Engineer: What is the target, and where does the binder sit?

Analyst: The target is the transcriptional regulator MraZ from a Hydrogenedentes bacterium. The site spans helices, strands and loops, with a phenylalanine-rich patch bordered by polar and charged residues.

Engineer: The target sequence is: MYIGTAETVLDDKNRITVPRRIRDTMDELGHGVWYMARGFDRSIFLFPQEVWNSIREQVNRYSSMNIKALDFKRFFFASVTQVQPDRQGRIAVPQHLRDYAGMDRNVVLIGVDDHLELWSRGNWQAFQEDRGPEYKENAAPLFASDRERDEAKAEQGGGNQRGSDET

The starting design, a 65-residue minibinder with two helices, is: MSSEEREARRERIQAMLKSLIDQLLEMLDNVDDEDFDDDFAEEATKMLTGIIALTILLRAMEREQ

Folding the sequences together gives this model.
Amino acid sequence: MYIGTAETVLDDKNRITVPRRIRDTMDELGHGVWYMARGFDRSIFLFPQEVWNSIREQVNRYSSMNIKALDFKRFFFASVTQVQPDRQGRIAVPQHLRDYAGMDRNVVLIGVDDHLELWSRGNWQAFQEDRGPEYKENAAPLFASDRERDEAKAEQGGGNQRGSDET
Amino acid sequence: MSSEEREARRERIQAMLKSLIDQLLEMLDNVDDEDFDDDFAEEATKMLTGIIALTILLRAMEREQ
């Protein structure tokens, strides 16, 4: 399990240093090989081999049917970059991901249970100021329909009691 | 969450995942070389990001059992 927030810096060779507490978790879980992809809100996904294996399994399950699946796999697998921390716990961030995420020198690394995310400091601050206080109502836009039962219950019982409680 | 409610949610997420993959396949089938521009690449990127995110969500649900 990866949790919490850590500030780090992008060095002159475009590497971030993973904080010791996160490296200790990587070692405990046997997570040595990692994968980077574009995330939401101009963030970068950083996930270990076992999460990557799950992604591959889902992609293969739903894309194995025809010639179109080959083009999809080319596009999908070319979008992911494999990385590995060096002995000092540094991870190189490819230029196209640094450009996507608007990375400068200040980087925020966050734990999201079974994976990590990289954010520019500015984008992380903007996310917290804009959507942090409304976390229960606006989290995970792609999953809003799947979460409507949970949010409707919370809305009726807690967060939005002031306007639309059905009981 | 009940066992039935958890399974139904998992099935919906799996259906969303299949739908995103099908949509990207359809986009790839319908694009000519001349139409493979920045707007197409941006939309495809959103679908790829969604596929990754839904897989992570499915995995997290399985671990919470």

How are the candidates judged?

Analyst: Each outcome comes from comparing predicted interfaces, so structures and effects alike are computed, not measured. Every candidate is built on the running best and compared with it, and replacements are always in the binder.

Engineer: Compared with the starting design, does Thr49Ile improve binding?

Analyst: No, predicted binding is on a par. Thr49, on the second helix, hydrogen bonds to the backbone of target Arg38 and rests against Gly39 and Phe40. Isoleucine touches all three but has no hydroxyl for that bond. Added packing may offset the loss, as may a new salt bridge from binder Glu42 to target Arg42. The starting design stays.

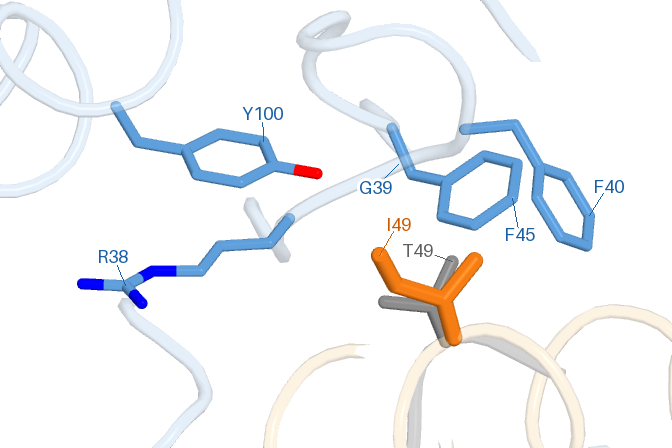
Thr49Ile near target Arg38, Gly39 and Phe40, with the old side chain gray, the new one orange and target residues blue. Each close-up shows one of several predicted models, with close polar atoms joined by dashes; the text counts only contacts that most of the models share.

Engineer: Say whether Thr55Arg/Leu58Ala hurts or helps.

Analyst: It hurts badly in the prediction. On the second helix, Thr55 lies against target Ser54, Ile55 and Gln58, while Leu58 only grazes Gln58. The candidate cannot be placed reliably, so its contacts are unknown. A long, charged arginine may not fit the threonine's space, though neither replacement is tested alone.

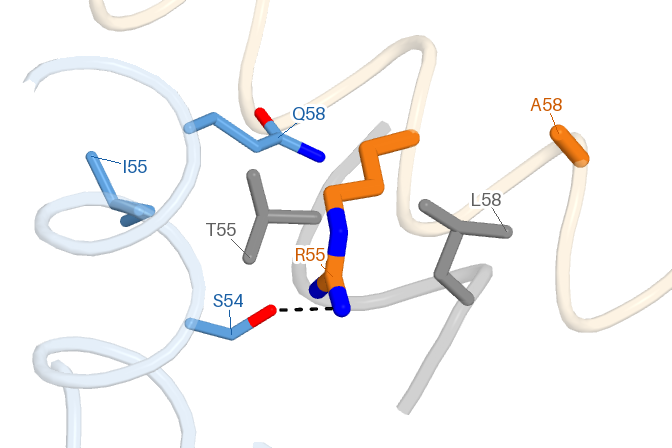
Thr55Arg/Leu58Ala beside target Ser54, Ile55 and Gln58.

Engineer: Does Leu17Ile make this a weaker binder?

Analyst: No, it is predicted to be stronger and becomes the running best. Both side chains reach from the first helix to target Gln58 and Tyr62, and binder Arg59 gains packing against target Ser54. Isoleucine's branching may fit better, but the contacts do little to explain the gain.

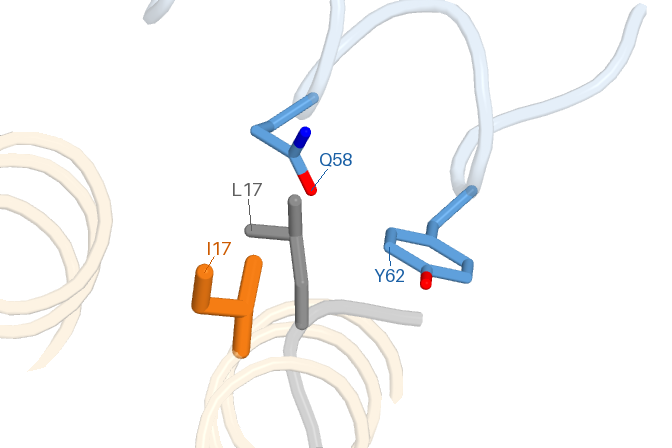
Leu17Ile beside target Gln58 and Tyr62.

Engineer: Should Ala53Met/Thr55Val bind worse than the running best?

Analyst: No, about the same is expected, so it is not adopted. Met53 keeps alanine's contact with target Phe40 and extends to Phe45. Val55, shaped much like threonine, still meets target Ser54, Ile55 and Gln58, suggesting that the hydroxyl is dispensable.

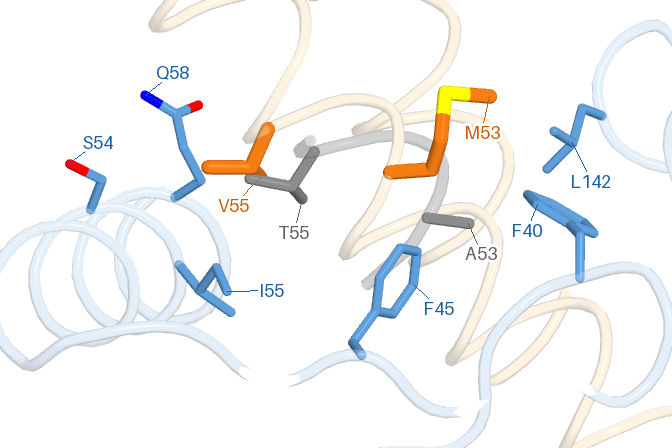
Ala53Met/Thr55Val among target Phe40, Phe45, Ser54, Ile55 and Gln58.

Engineer: Would you keep Arg9Leu/Ile56Glu or drop it?

Analyst: Drop it; predicted binding suffers greatly, and no dependable arrangement emerges. Arg9, on the first helix, has no lasting target contact, whereas Ile56, on the second, nestles against target Phe45, Val51 and His115. Burying a negative charge in that largely nonpolar spot is the likelier cause.

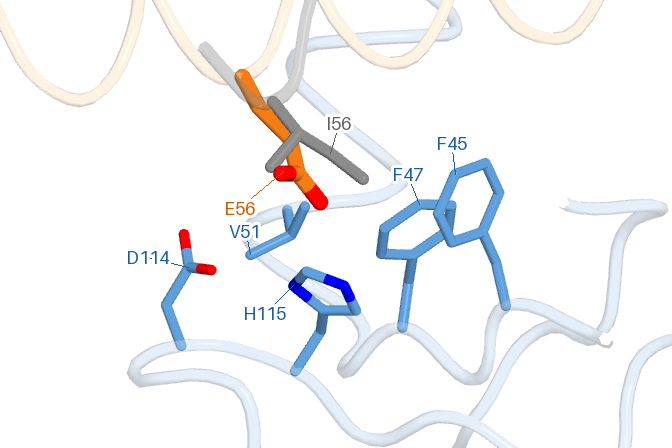
Ile56Glu among target Phe45, Phe47, Val51, Asp114 and His115.

Engineer: Does Gln14Glu/Arg59Lys improve on the running best?

Analyst: No, modelled binding declines. Binder Arg59 forms salt bridges with target Glu50 and Asp114 and a hydrogen bond to Ser54. Lysine keeps the charge but merely touches target Glu50 and Val51, probably because its single amine cannot span partners as arginine's broad tip does. Binder position 14 is marginal before and after, though it could contribute.

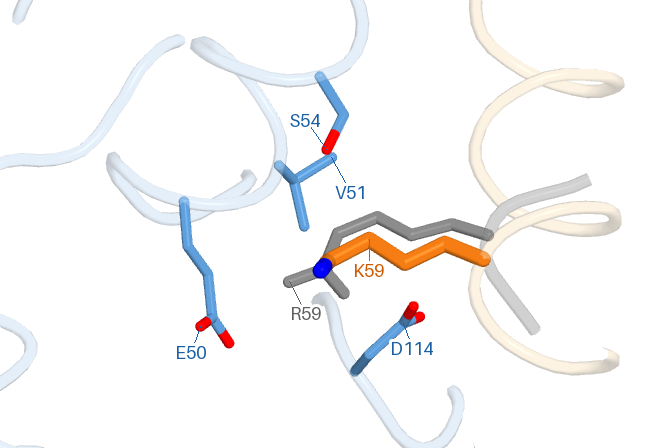
Arg59Lys near target Glu50, Val51, Ser54 and Asp114.

Engineer: Does Phe36Tyr help or hurt?

Analyst: Neither, by prediction, so Phe36 stays. This binder loop residue has no persistent target contact in the running best, and tyrosine adds none. The salt bridge from binder Arg59 to target Asp114 disappears without evident cost.

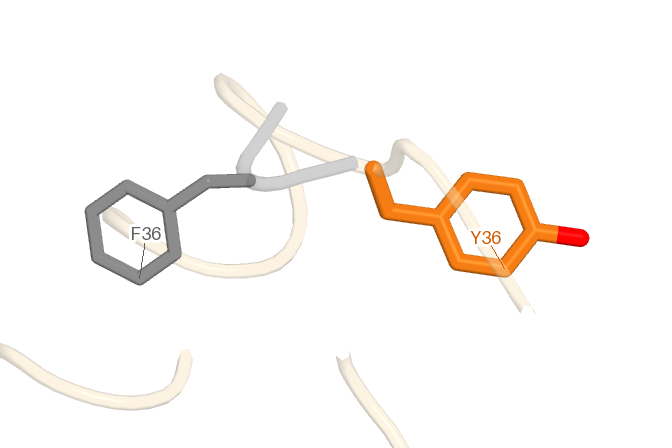
Phe36Tyr, with the old binder laid onto the new pose and no target residue close enough to draw.

Engineer: Does Glu5Thr weaken the binder?

Analyst: No, computed binding is unchanged, and Glu5 remains. Neither side chain, early in the first helix, holds on to the target, which is probably why removing the charge matters little.

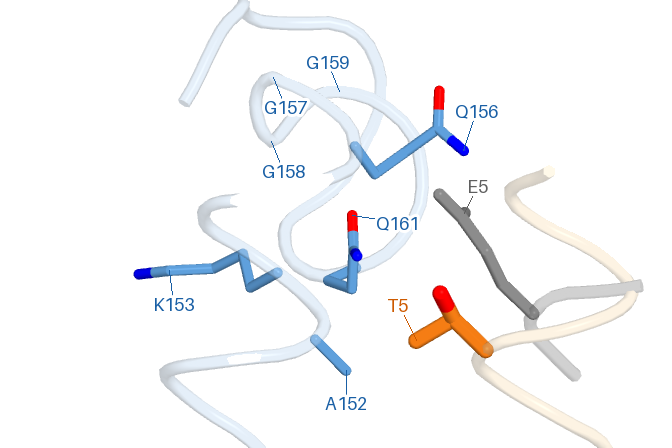
Glu5Thr with target Ala152, Lys153, Gln156 and Gln161.

Engineer: Should Gln14Asn bind worse than the running best?

Analyst: No, it is expected to bind similarly and is set aside. Gln14 skims target Arg61 and Tyr62, while the shorter asparagine hydrogen bonds to Tyr62. Binder Ile17 and Leu28 lose contact with target Gln58 and Asp71, respectively, which may cancel the benefit.

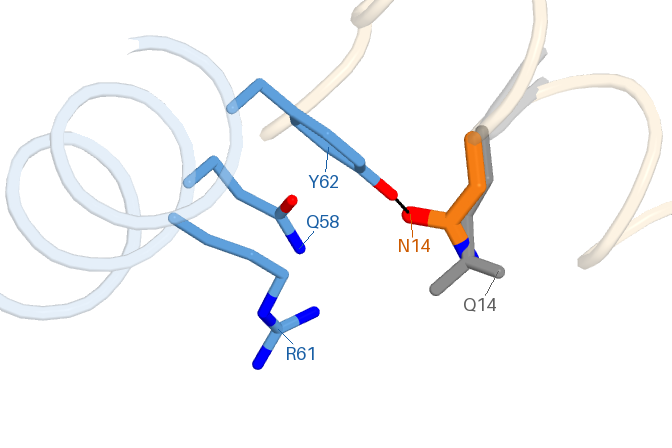
Gln14Asn near target Gln58, Arg61 and Tyr62.

Engineer: Is Leu58Lys one to keep or drop?

Analyst: Either way; predicted binding doesn't shift, so Leu58 stays. Both side chains only brush target Gln58, and such an edge can plausibly accommodate a charge. Binder Gln14 gains hydrogen bonds to target Gln58 and Tyr62, while binder Ile17 leaves that tyrosine.

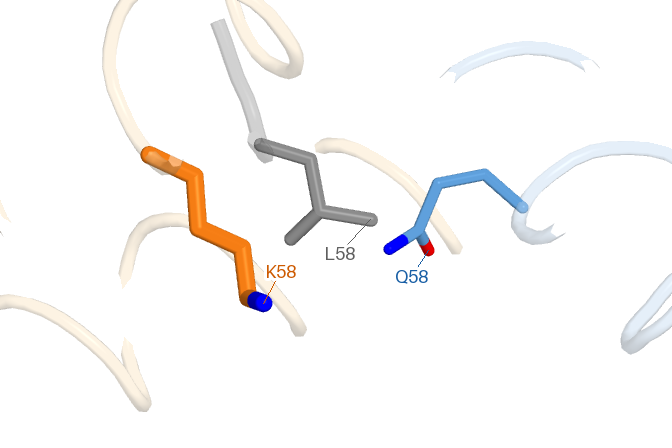
Leu58Lys beside target Gln58.

Engineer: Does Gln14Met/Ile52Val improve binding?

Analyst: No, predicted binding falls. Ile52, in the second helix, contacts target Phe45, Ile55 and Phe76. Valine is one carbon smaller and no longer reaches Phe76. Since binder position 14 remains peripheral, an underfilled hydrophobic pocket is the more plausible explanation.

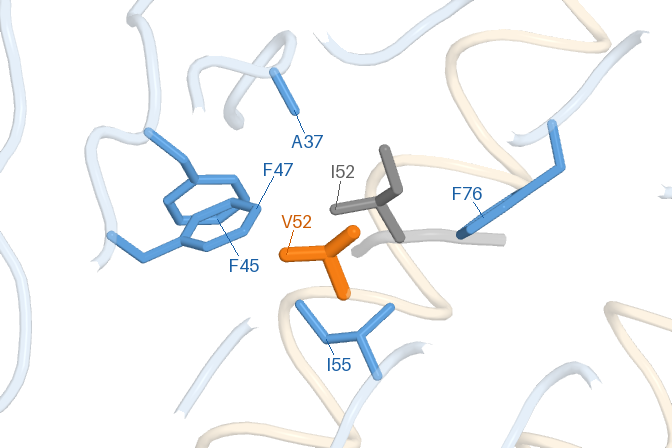
Ile52Val among target Ala37, Phe45, Phe47, Ile55 and Phe76.

Engineer: Say whether Thr49Tyr hurts or helps.

Analyst: It hurts modelled binding. Tyrosine preserves the hydrogen bond to the target's Arg38 backbone and lies along Arg38, Gly39 and Phe40. Binder Leu48 and Ile52 gain aromatic contacts, but Ile56 loses target Phe45 and Val51, and binder Leu28 loses target Asp71. The bulky ring may disturb how the helices settle.

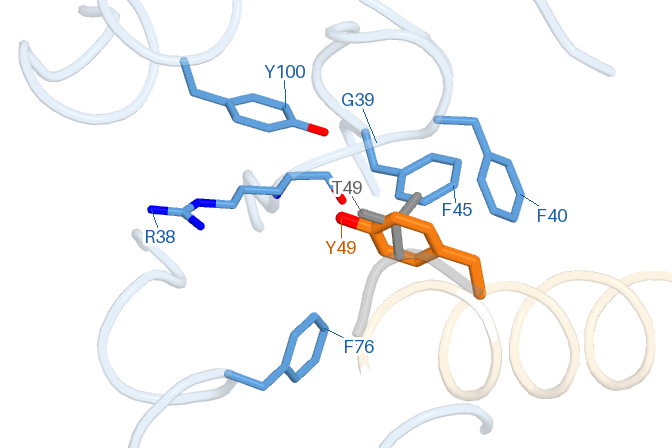
Thr49Tyr near target Arg38, Gly39, Phe40 and Phe45.

Engineer: Does Ala53Asn/Glu64Met make the binder weaker?

Analyst: Yes, it is predicted to be weaker. Ala53 touches target Phe40; asparagine hydrogen bonds to that residue's backbone and adds Gly39 and Phe45. But the binder shifts: its Thr49 loses the bond to target Arg38, its Ile56 leaves His115, and its Arg59 loses packing against Glu50. Binder position 64 stays disengaged, so accommodating the polar asparagine may be what costs.

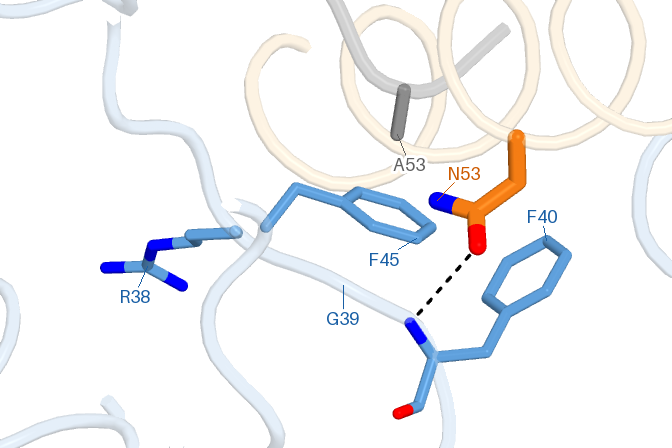
Ala53Asn near target Arg38, Gly39, Phe40 and Phe45.

Engineer: Should Leu48Ile bind worse than the running best?

Analyst: No, it is expected to bind better, and it is carried forward with Leu17Ile. Both side chains sit against target Phe76, and binder Ile51 now joins them there. Branching nearer the backbone may let the second helix fit that ring more snugly.

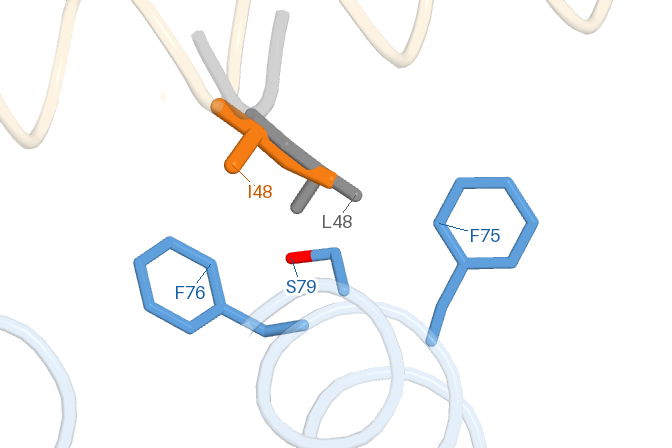
Leu48Ile beside target Phe75, Phe76 and Ser79.

Engineer: Would you keep Leu25Glu/Met61Val or drop it?

Analyst: Keep it; predicted binding improves greatly, making this the running best. Leu25, on the first helix, touches target Asn66, Lys68 and Phe72. Glutamate retains Phe72, meets Ala69, and hydrogen bonds to the target loop's Ser63 and Ser64, including the Ser64 backbone. Target Lys68 switches its salt bridge from binder Asp29 to Glu26, and binder Thr45 loses a hydrogen bond to target Arg38. A carboxylate suits the loop's hydrogen bond donors, and binder position 61 has no stable contact either way, so Glu25 is the likely, though unisolated, cause.

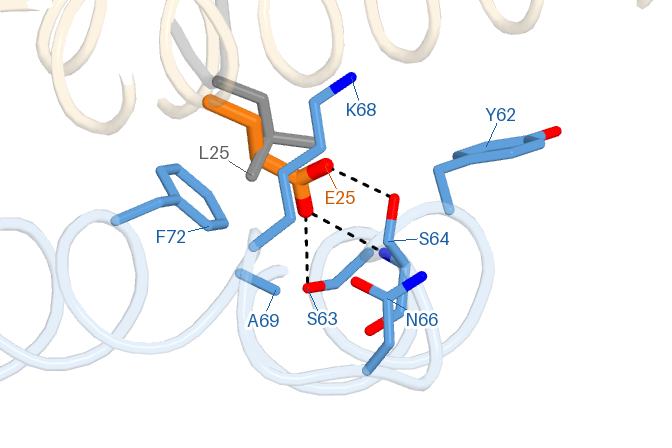
Leu25Glu near target Ser63, Ser64, Asn66, Lys68, Ala69 and Phe72.

Engineer: Does Thr45Asn/Ile52Phe improve on the running best?

Analyst: Yes, computed binding improves, and both replacements are kept. Where Ile52 touches target Phe45 and Ile55, phenylalanine also reaches Ala37, Phe47, Phe76 and Val80. Asn45 keeps threonine's contact with target Arg38 and adds Phe75, which binder Phe36 also meets, while binder Ile56 loses target Val51. Fuller pocket packing would fit the earlier decline with valine, but Asn45 may share the credit.

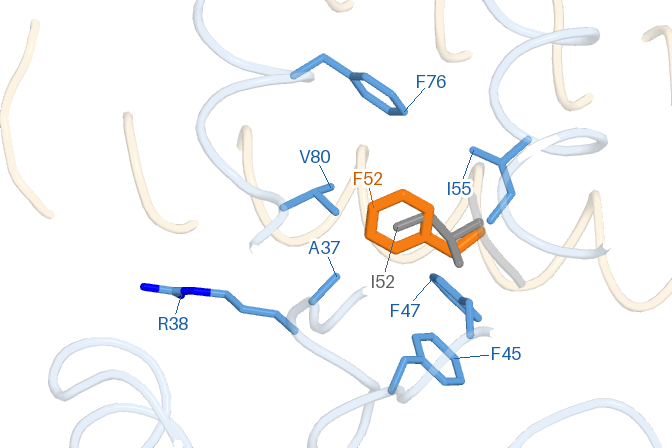
Ile52Phe among target Ala37, Phe45, Phe47, Ile55, Phe76 and Val80.

Engineer: Does Ile21Val/Thr49Met help or hurt?

Analyst: Neither, in the prediction, so the running best stands. Val21 keeps target Tyr62 and Phe72 while trading Val59 for Ser63. Met49 covers target Arg38, Gly39 and Phe40 without threonine's hydrogen bond, much as isoleucine does. Binder Phe52 and Ile56 lose target Val80 and Phe45, respectively, at no clear cost.

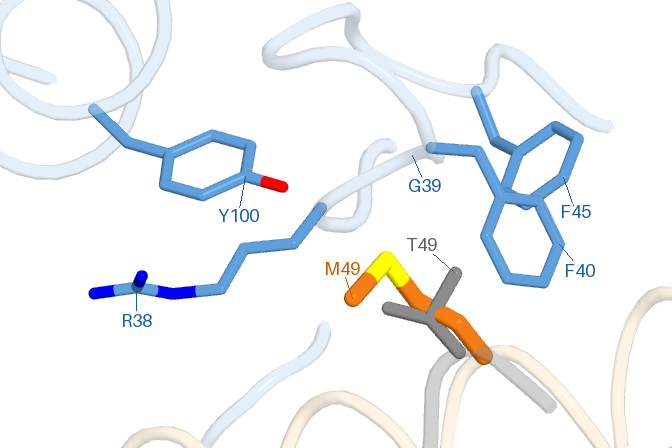
Thr49Met near target Arg38, Gly39 and Phe40.

Engineer: Which design is best overall?

Analyst: The one carrying Leu17Ile/Leu25Glu/Thr45Asn/Leu48Ile/Ile52Phe/Met61Val. It is predicted to bind far better than the start, with a confidently modelled interface. Its sequence is: MSSEEREARRERIQAMIKSLIDQLEEMLDNVDDEDFDDDFAEEANKMITGIFALTILLRAVEREQ

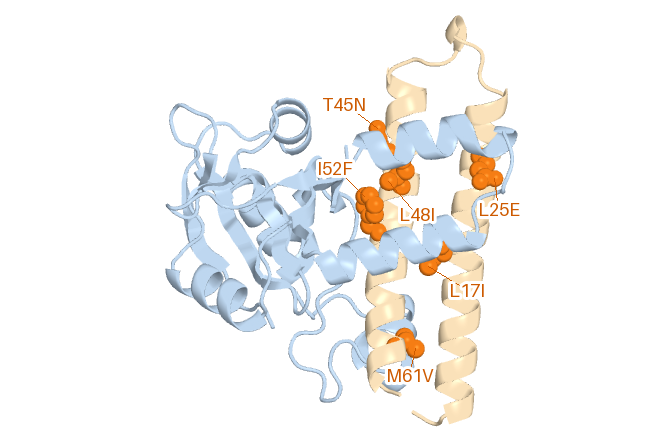
The whole final complex, with the target pale blue, the binder pale orange and side chains that differ from the start as orange spheres.

Engineer: What does this target want from a binder?

Analyst: The predictions favor a well-filled hydrophobic center. Binder Ile48 meets target Phe75 and Phe76, a large aromatic at 52 fills the pocket around target Phe45 and Phe47, and a nonpolar residue at 56 sits alongside. On the first helix, they prefer isoleucine at 17 against target Gln58 and Tyr62. At the rim, they favor glutamate at 25 for target Ser63 and Ser64, and arginine at 59 for target Glu50, Ser54 and Asp114.

Binder position 49 tolerates threonine, isoleucine or methionine, but tyrosine is disfavored. The predictions also argue against a smaller residue at 52, asparagine at 53, arginine at 55, glutamate at 56 and lysine at 59. Those warnings, like the case for Glu25 and Phe52, are inferred from paired replacements.